The target is a pyridoxamine 5'-phosphate oxidase family protein from Pinirhizobacter soli.

Target sequence: MADLQQALCADDARGYLEGAAELVAHVQFCWLVTTDALDGTNARPMGRILHHHDQHAWIIRFVTDMRSKKAAEILRSETIGLIVQDDAQQAFAWLTGSAGLLGGFEDVRRYWKDAYAAYFPSPEDQANVAFVEVRVERMALWIKGVTPEPFGIRPTCLERDADNTWHSAPA

Starting binder: MDFKSADELVDWVYETSKIKLSPEQLESKKAVIRSMFAEGASQEDLFKVAKNILLRLAAIEGDPDARKKSDDVEKAFKNRS

The two are predicted to dock like this:
């Protein structure tokens, strides 16, 4: 039976892309890496309340507070990274791409979940709800049992082209 | 035309949208925009954030026309340039 969910990818990239998708689906937290105005690097943990990313689009969303430093940094510079890690499975991903902020009426209608209410208890807090929307464009992967042996020596790198087709890329 | 300060931008959005907020609420929203202005966000991004946080607060506080007012102020912003 043909695969029912097939991302656009070269044949040699499919297994790596599937391994990355499984890693992202399993973890509850990742690190979001941003750039500040002085070209320094900032990072913080981000929780995902379960919202499956679309494998074909590789878009990941997080609820956030418009008042936060990360929101201001993303508005200044869209370039971001995500560190995704599962120590028990020896699975590590460095995902890079671009981020934007969504905070309009329609964005809240589409992406709001009741579980977020505990973090935004007042009307003032709720007015500051936003979503970081990350479009992943490149990956560096170390996934035991998926990426090539010997484990840990070199990353397996993927990137997507203008047609959203994923390919292996040089390390 | 670019706004010269975060406060000028927020005041313009507030006045143009015809919403009602307390002075304390308005000052709180200015603080958010000042932070982003200092970080170097673009004028269009600053406008979108200000519009969204002001108009969504107005909607939450019970303004039945907040969505239409949001659309109207966005049109007014685009016509400034």
């Amino acid at each position: 039976m043909a695969d029912l969910q097939q991302a656009l990818c070269a044949d040699d990239a499919r297994g790596y892309l599937e391994g990355a998708a499984e890693l992202v689906a399993h973890v509850q937290f990742c690190w979001l890496v941003t750039t500040d105005a002085l070209d320094g690097t900032n990072a913080r943990p981000m929780g995902r309340i379960l919202h499956h990313h679309d494998q074909h689009a590789w878009i990941i969303r997080f609820v956030t507070d418009m008042r936060s430093k990360k929101a201001a940094e993303i508005l200044r510079s869209e370039t971001i990274g995500l560190i995704v890690q599962d120590d028990a499975q020896q699975a590590f991903a460095w995902l890079t791409g671009s981020a934007g902020l969504l905070g309009g009426f329609e964005d809240v209608r589409r992406y709001w979940k009741d579980a977020y209410a505990a973090y935004f208890p007042s009307p003032e807090d709720q007015a500051n709800v936003a979503f970081v929307e990350v479009r992943v464009e490149r990956m560096a992967l170390w996934i035991k049992g998926v990426t090539p042996e010997p484990f840990g020596i070199r990353p397996t790198c993927l990137e997507r082209d203008a047609d959203n087709t994923w390919h292996s890329a040089p390390a | 035309m670019d706004f010269k300060s975060a406060d000028e931008l927020v005041d313009w959005v507030y006045e143009t949208s015809k919403i009602k907020l307390s002075p304390e609420q308005l000052e709180s929203k200015k603080a958010v925009i000042r932070s982003m202005f200092a970080e170097g966000a673009s004028q269009e991004d600053l406008f979108k954030v200000a519009k969204n946080i002001l108009l969504r607060l107005a909607a939450i506080e019970g303004d039945p026309d907040a969505r239409k007012k949001s659309d109207d102020v966005e049109k007014a912003f685009k016509n400034r340039s």

Every structure and change in binding described here is a prediction, not a measurement.

Problem: The starting binder is the first baseline. Are the substitutions E39→D (helix 2) and R56→N (helix 3) predicted to make it a better binder?

Solution: No, a far poorer one is predicted, with no reliable pose. Binder E39 touches target A72, while R56 hydrogen-bonds to the backbone of target G103, Q126, A127 and V129 and lies against F105, V108 and A127. Both replacements are shorter, and asparagine probably cannot span that network.

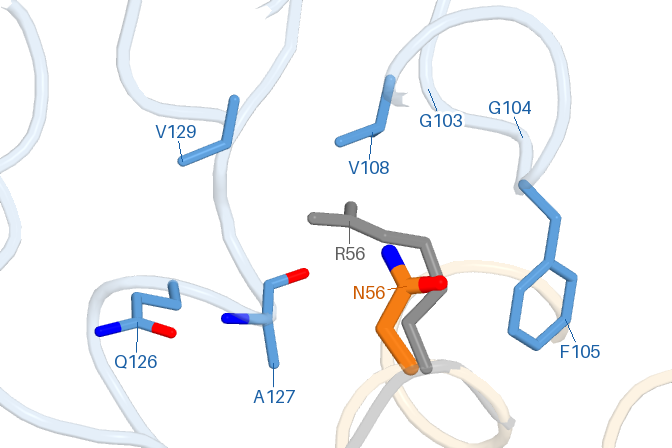
R56→N overlaid on the earlier pose near target G103, F105 and A127, with the old side chain gray, the new orange and target residues blue. Here and below, any dashes link polar atoms that lie close in one sampled model; the text goes by what most predictions agree on, which may be fewer bonds.

Problem: Is weaker binding predicted with K29→E (helix 2) and V49→M (helix 3)?

Solution: No, comparable binding is predicted. Binder position 29 trades a salt bridge with target E124 for a hydrogen bond to N128, and binder Q25 replaces S28 in bonding to E124. M49, like valine, packs against target M66. These exchanges seem to balance.

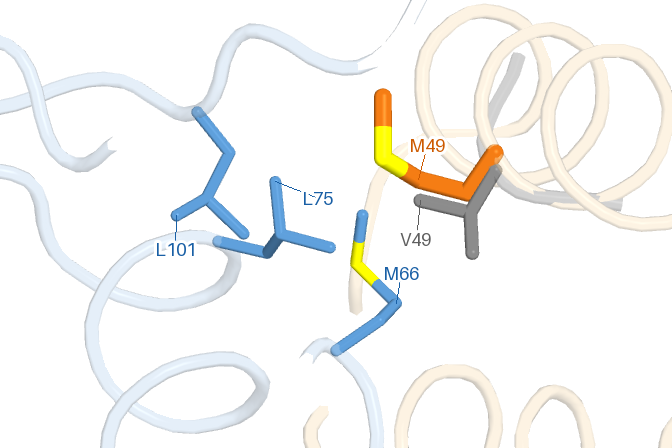
V49→M beside target M66, L75 and L101.

Problem: Assess whether K29→H (helix 2) with I60→Y (helix 3) is likely to gain or lose predicted affinity.

Solution: It is predicted to lose a great deal, and its placement is uncertain. Binder I60 fits against target P123, Q126 and A127, where tyrosine may be too bulky. The previous candidate tolerates losing K29's salt bridge, which casts more suspicion on the tyrosine.

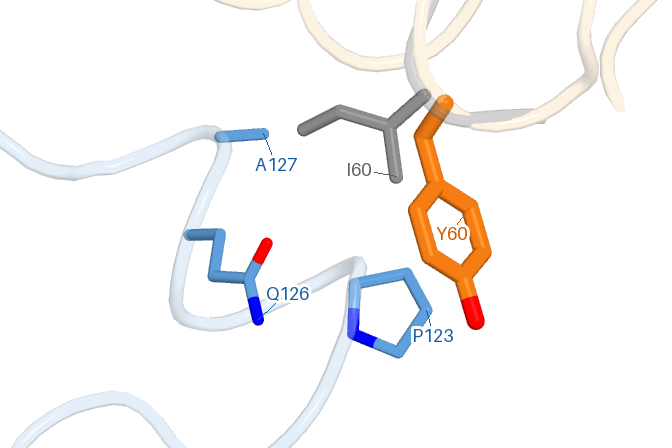
I60→Y overlaid on the earlier pose near target P123, Q126 and A127.

Problem: Could N52→L and L57→Y, both in helix 3, cost the binder some predicted grip?

Solution: Yes, the modelled grip loosens sharply. Binder L52 still touches target G103, and Y57 adds E124 to leucine's contacts with target P123 and A127. However, binder V32 leaves target M66, and R56 loses its hydrogen bond to target A127. The substitutions may be displacing useful neighbours.

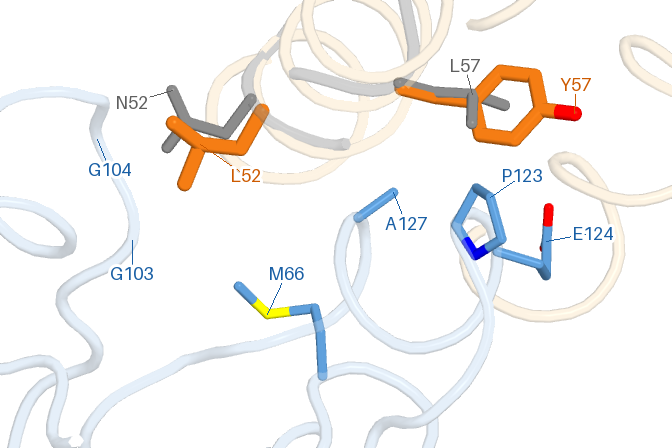
L57→Y and N52→L among target G103, P123, E124 and A127.

Problem: Is the candidate with L55→R (helix 3) and R67→S (helix 4) predicted to outperform the baseline?

Solution: No, it is predicted to bind far worse, without a dependable pose. Both original binder residues rest against target F105. Putting a charge at 55 and a short side chain at 67 plausibly spoils the cover around that nonpolar ring.

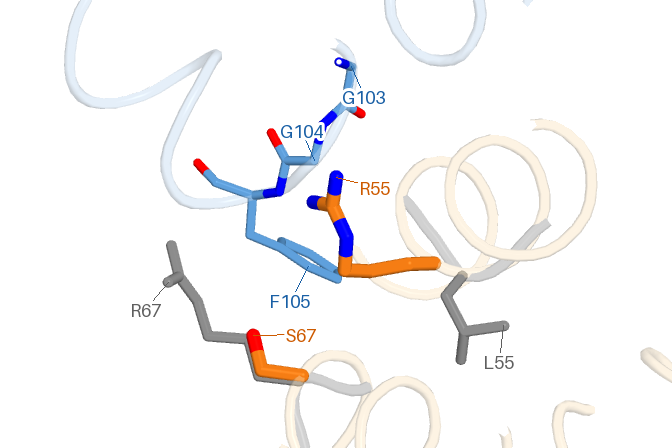
L55→R and R67→S overlaid on the earlier pose near target F105.

Problem: Are R67→M and S70→L, both in helix 4, expected to weaken binding?

Solution: Yes, much weaker binding is expected, and no convincing pose emerges. Binder R67 and S70 both contact target F105. Greasier residues might seem suited to phenylalanine, but arginine can also lie flat against a ring, and leucine may not fit in serine's space.

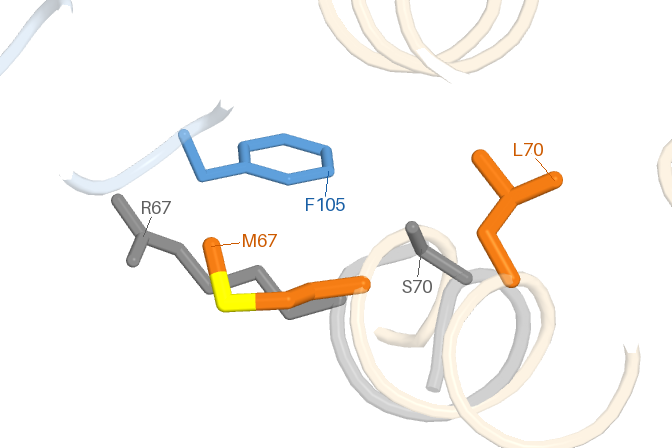
R67→M and S70→L overlaid on the earlier pose beside target F105.

Problem: Is predicted affinity likely to rise or fall with R56→H (helix 3) and R67→W (helix 4)?

Solution: It is predicted to fall steeply, and the model cannot settle on a pose. Rings replace two flexible binder arginines that flank target F105. Histidine probably cannot reproduce R56's backbone hydrogen bonds, though tryptophan's bulk could also contribute.

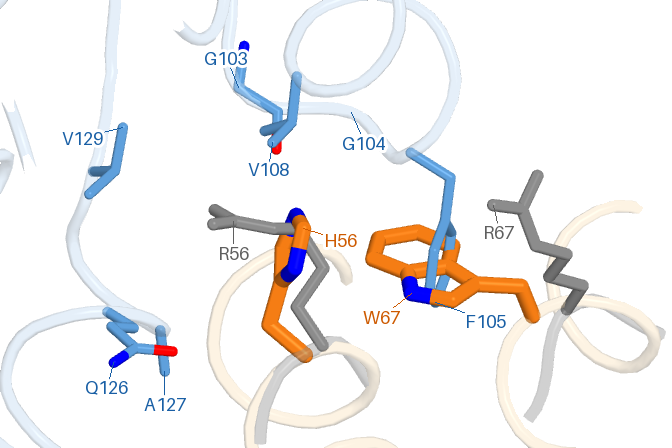
R56→H and R67→W overlaid on the earlier pose around target F105, Q126 and A127.

Problem: Might S28→E (helix 2) and N52→L (helix 3) loosen the predicted hold?

Solution: Yes, the computed hold is far weaker, with no trustworthy pose. Binder S28 hydrogen-bonds to target E124, which glutamate could repel. N52→L, beside target G103, now appears in two large predicted losses, although never alone.

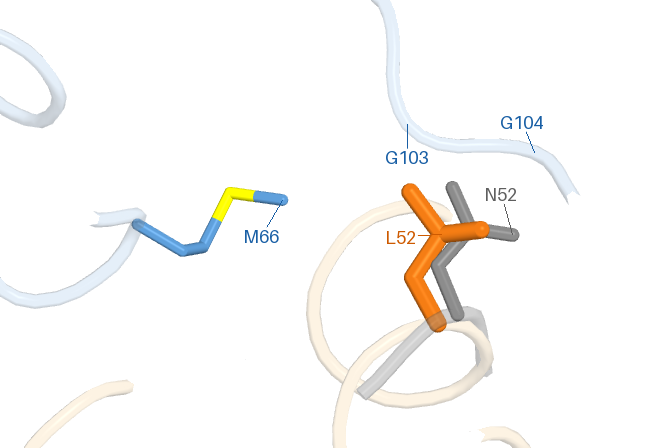
N52→L near target M66, G103 and G104.

Problem: Do V32→A (helix 2) and L55→I (helix 3) give a better predicted binder?

Solution: No, the prediction is far poorer and the pose unresolved. Binder V32 packs against target M66 and R67, and alanine offers less surface. Isoleucine branches closer to the backbone than leucine, so it may meet target F105 less snugly.

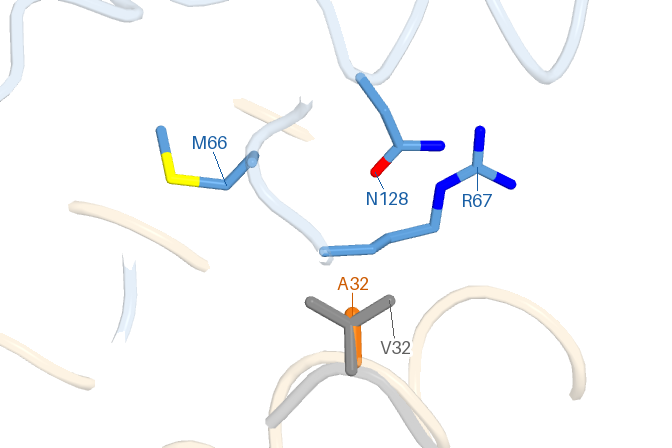
V32→A beside target M66, R67 and N128.

Problem: Would one anticipate poorer predicted binding from I60→L and E61→L, both in helix 3?

Solution: No, better binding is predicted, and this candidate becomes the baseline. Binder L60 keeps isoleucine's contacts with target P123, Q126 and A127. L61 packs against P123, which glutamate only grazes. That nonpolar contact may explain the gain, though neither substitution is tested alone. Meanwhile, target E124 loses its links to binder S28 and K29 and gains a hydrogen bond from Q25.

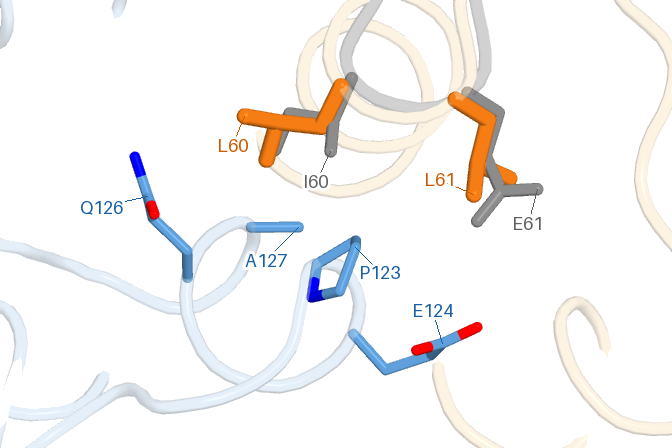
I60→L and E61→L against target P123, E124, Q126 and A127.

Problem: Assess how L57→E (helix 3) with A66→I (helix 4) is likely to change predicted affinity.

Solution: A large loss is predicted, and no clear pose is found. Binder L57 lies against target P123, E124 and A127, so glutamate would put a negative charge beside another. Binder A66 only brushes target F105, and isoleucine's effect there is unclear.

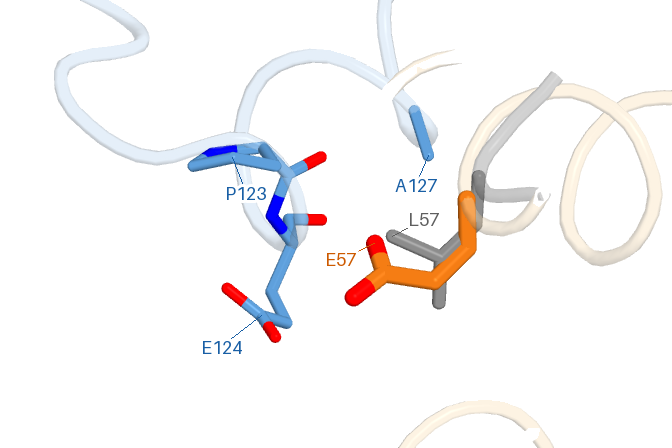
L57→E overlaid on the earlier pose near target P123, E124 and A127.

Problem: Could M36→A (helix 2) and D45→N (helix 3) cost the binder some predicted grip?

Solution: No, the modelled grip tightens, and both substitutions join the baseline. Binder A36 retains only target A72, giving up methionine's contacts with M66, A71 and L75. N45 still packs against target L75 and now hydrogen-bonds to its backbone, as an amide donor can and charged aspartate cannot. That bond, or a closer fit around alanine, may outweigh the lost packing.

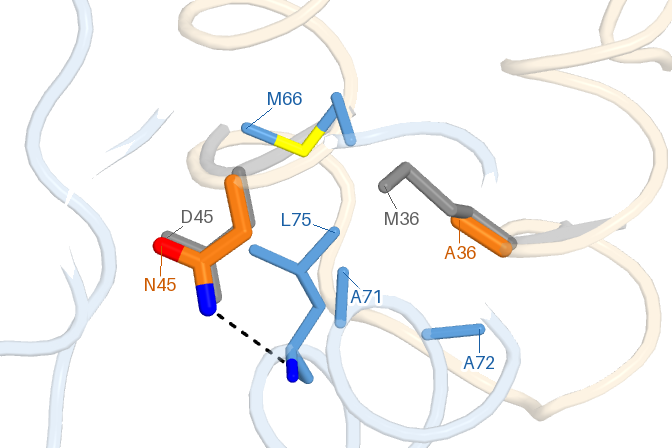
M36→A and D45→N near target M66, A71, A72 and L75.

Problem: Is the version with V32→W (helix 2) and S42→V (the following loop) predicted to beat the baseline?

Solution: No, it is predicted to be far poorer. Binder W32 keeps contact with target M66 and R67, and V42 gains a backbone-to-backbone hydrogen bond with target L75. Yet binder E39 loses its hydrogen bond to target A37 and its packing against A72 and E73. Tryptophan may wedge helix 2 out of position.

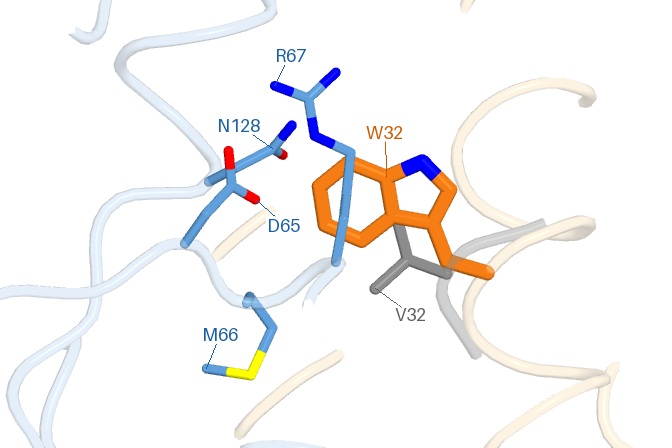
V32→W beside target D65, M66, R67 and N128.

Problem: Is weaker binding expected with R56→Y and L60→Y, both in helix 3?

Solution: Yes, far weaker binding is expected, with no credible pose. Tyrosine cannot supply binder R56's multiple hydrogen bonds to the backbone of target Q126 and A127. At binder position 60, it may again crowd target P123.

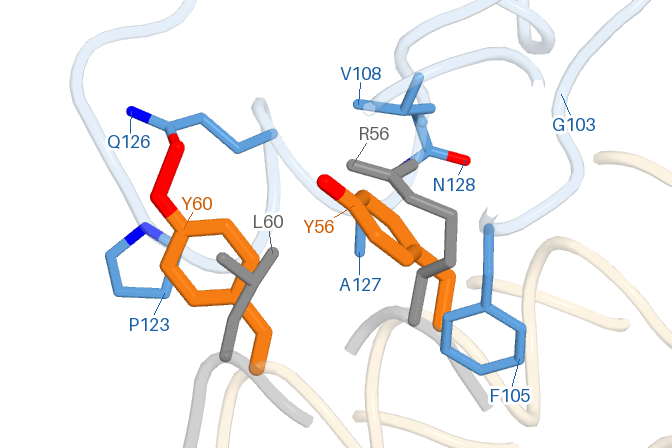
R56→Y and L60→Y overlaid on the earlier pose near target F105, P123, Q126 and A127.

Problem: Is predicted affinity likely to be gained or lost with S35→E (helix 2) and I53→M (helix 3)?

Solution: Likely neither; predicted affinity holds and the baseline stays. Binder position 35 only skims target A72 either way. M53 packs against target M66 more fully than isoleucine, and binder R56 adds contact with target G103, without evident benefit.

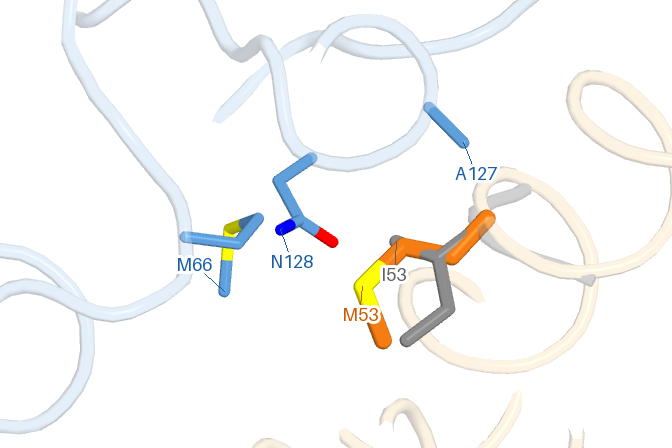
I53→M near target M66, A127 and N128.

Problem: Could V32→R (helix 2) and R56→K (helix 3) weaken the predicted grip?

Solution: Yes, the modelled grip loosens greatly. Binder R32 swaps packing against target M66 for a backbone hydrogen bond. K56 bonds to the backbone of target G103, A127 and V129, but loses Q126 and packing against G104 and V108. Binder K29 regains its salt bridge with target E124, while Q25 and K29 lose hydrogen bonds. Keeping the charge at 56 may not replace arginine's broad, flat tip, although R32 could share the blame.

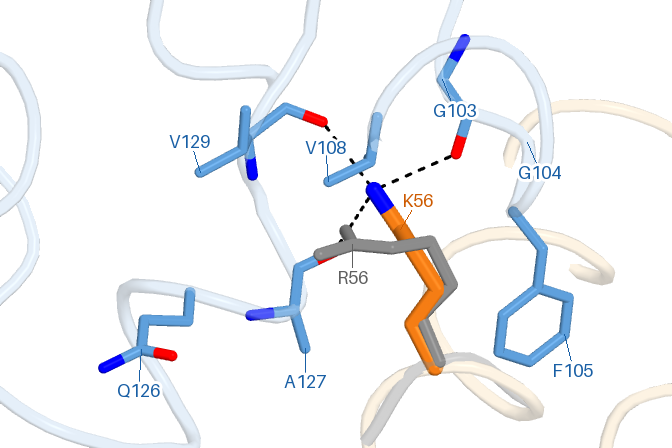
R56→K among target G103, F105, V108, Q126, A127 and V129.

The best design overall carries M36→A, D45→N, I60→L and E61→L. It has a confidently modelled interface and is predicted to bind far better than the starting binder.

Final binder: MDFKSADELVDWVYETSKIKLSPEQLESKKAVIRSAFAEGASQENLFKVAKNILLRLAALLGDPDARKKSDDVEKAFKNRS

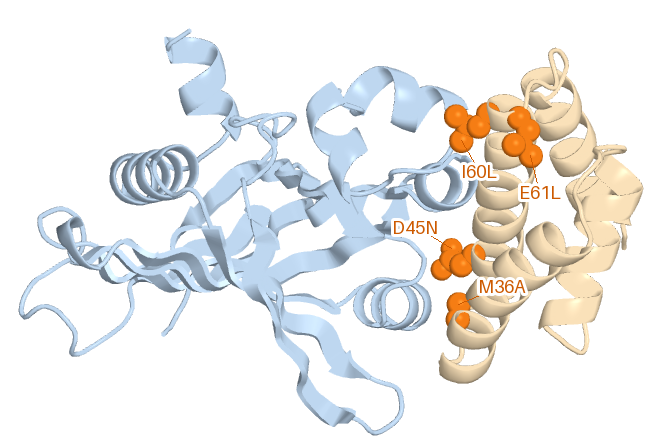
The final complex, with the target pale blue, the binder pale orange and side chains that differ from the start as orange spheres.

The predictions favor arginine at binder position 56, bonding to the backbone of target Q126 and A127, with binder L55, A59, R67 and S70 around target F105. They favor leucines at binder positions 57, 60 and 61 against target P123, and valine at 32 against target M66 and R67. Near target A72 and L75, they favor a small residue at binder position 36 paired with an amide at 45, while binder E39 forms a salt bridge with target R76.

Binder positions 29, 35, 49 and 53 appear more forgiving. The predictions disfavor candidates that replace binder R56 or R67, put large rings at 32, 57 or 60, leucine at 52, or glutamate at 28 or 57 beside target E124. Because every substitution is tested in a pair, each single-position preference remains an inference.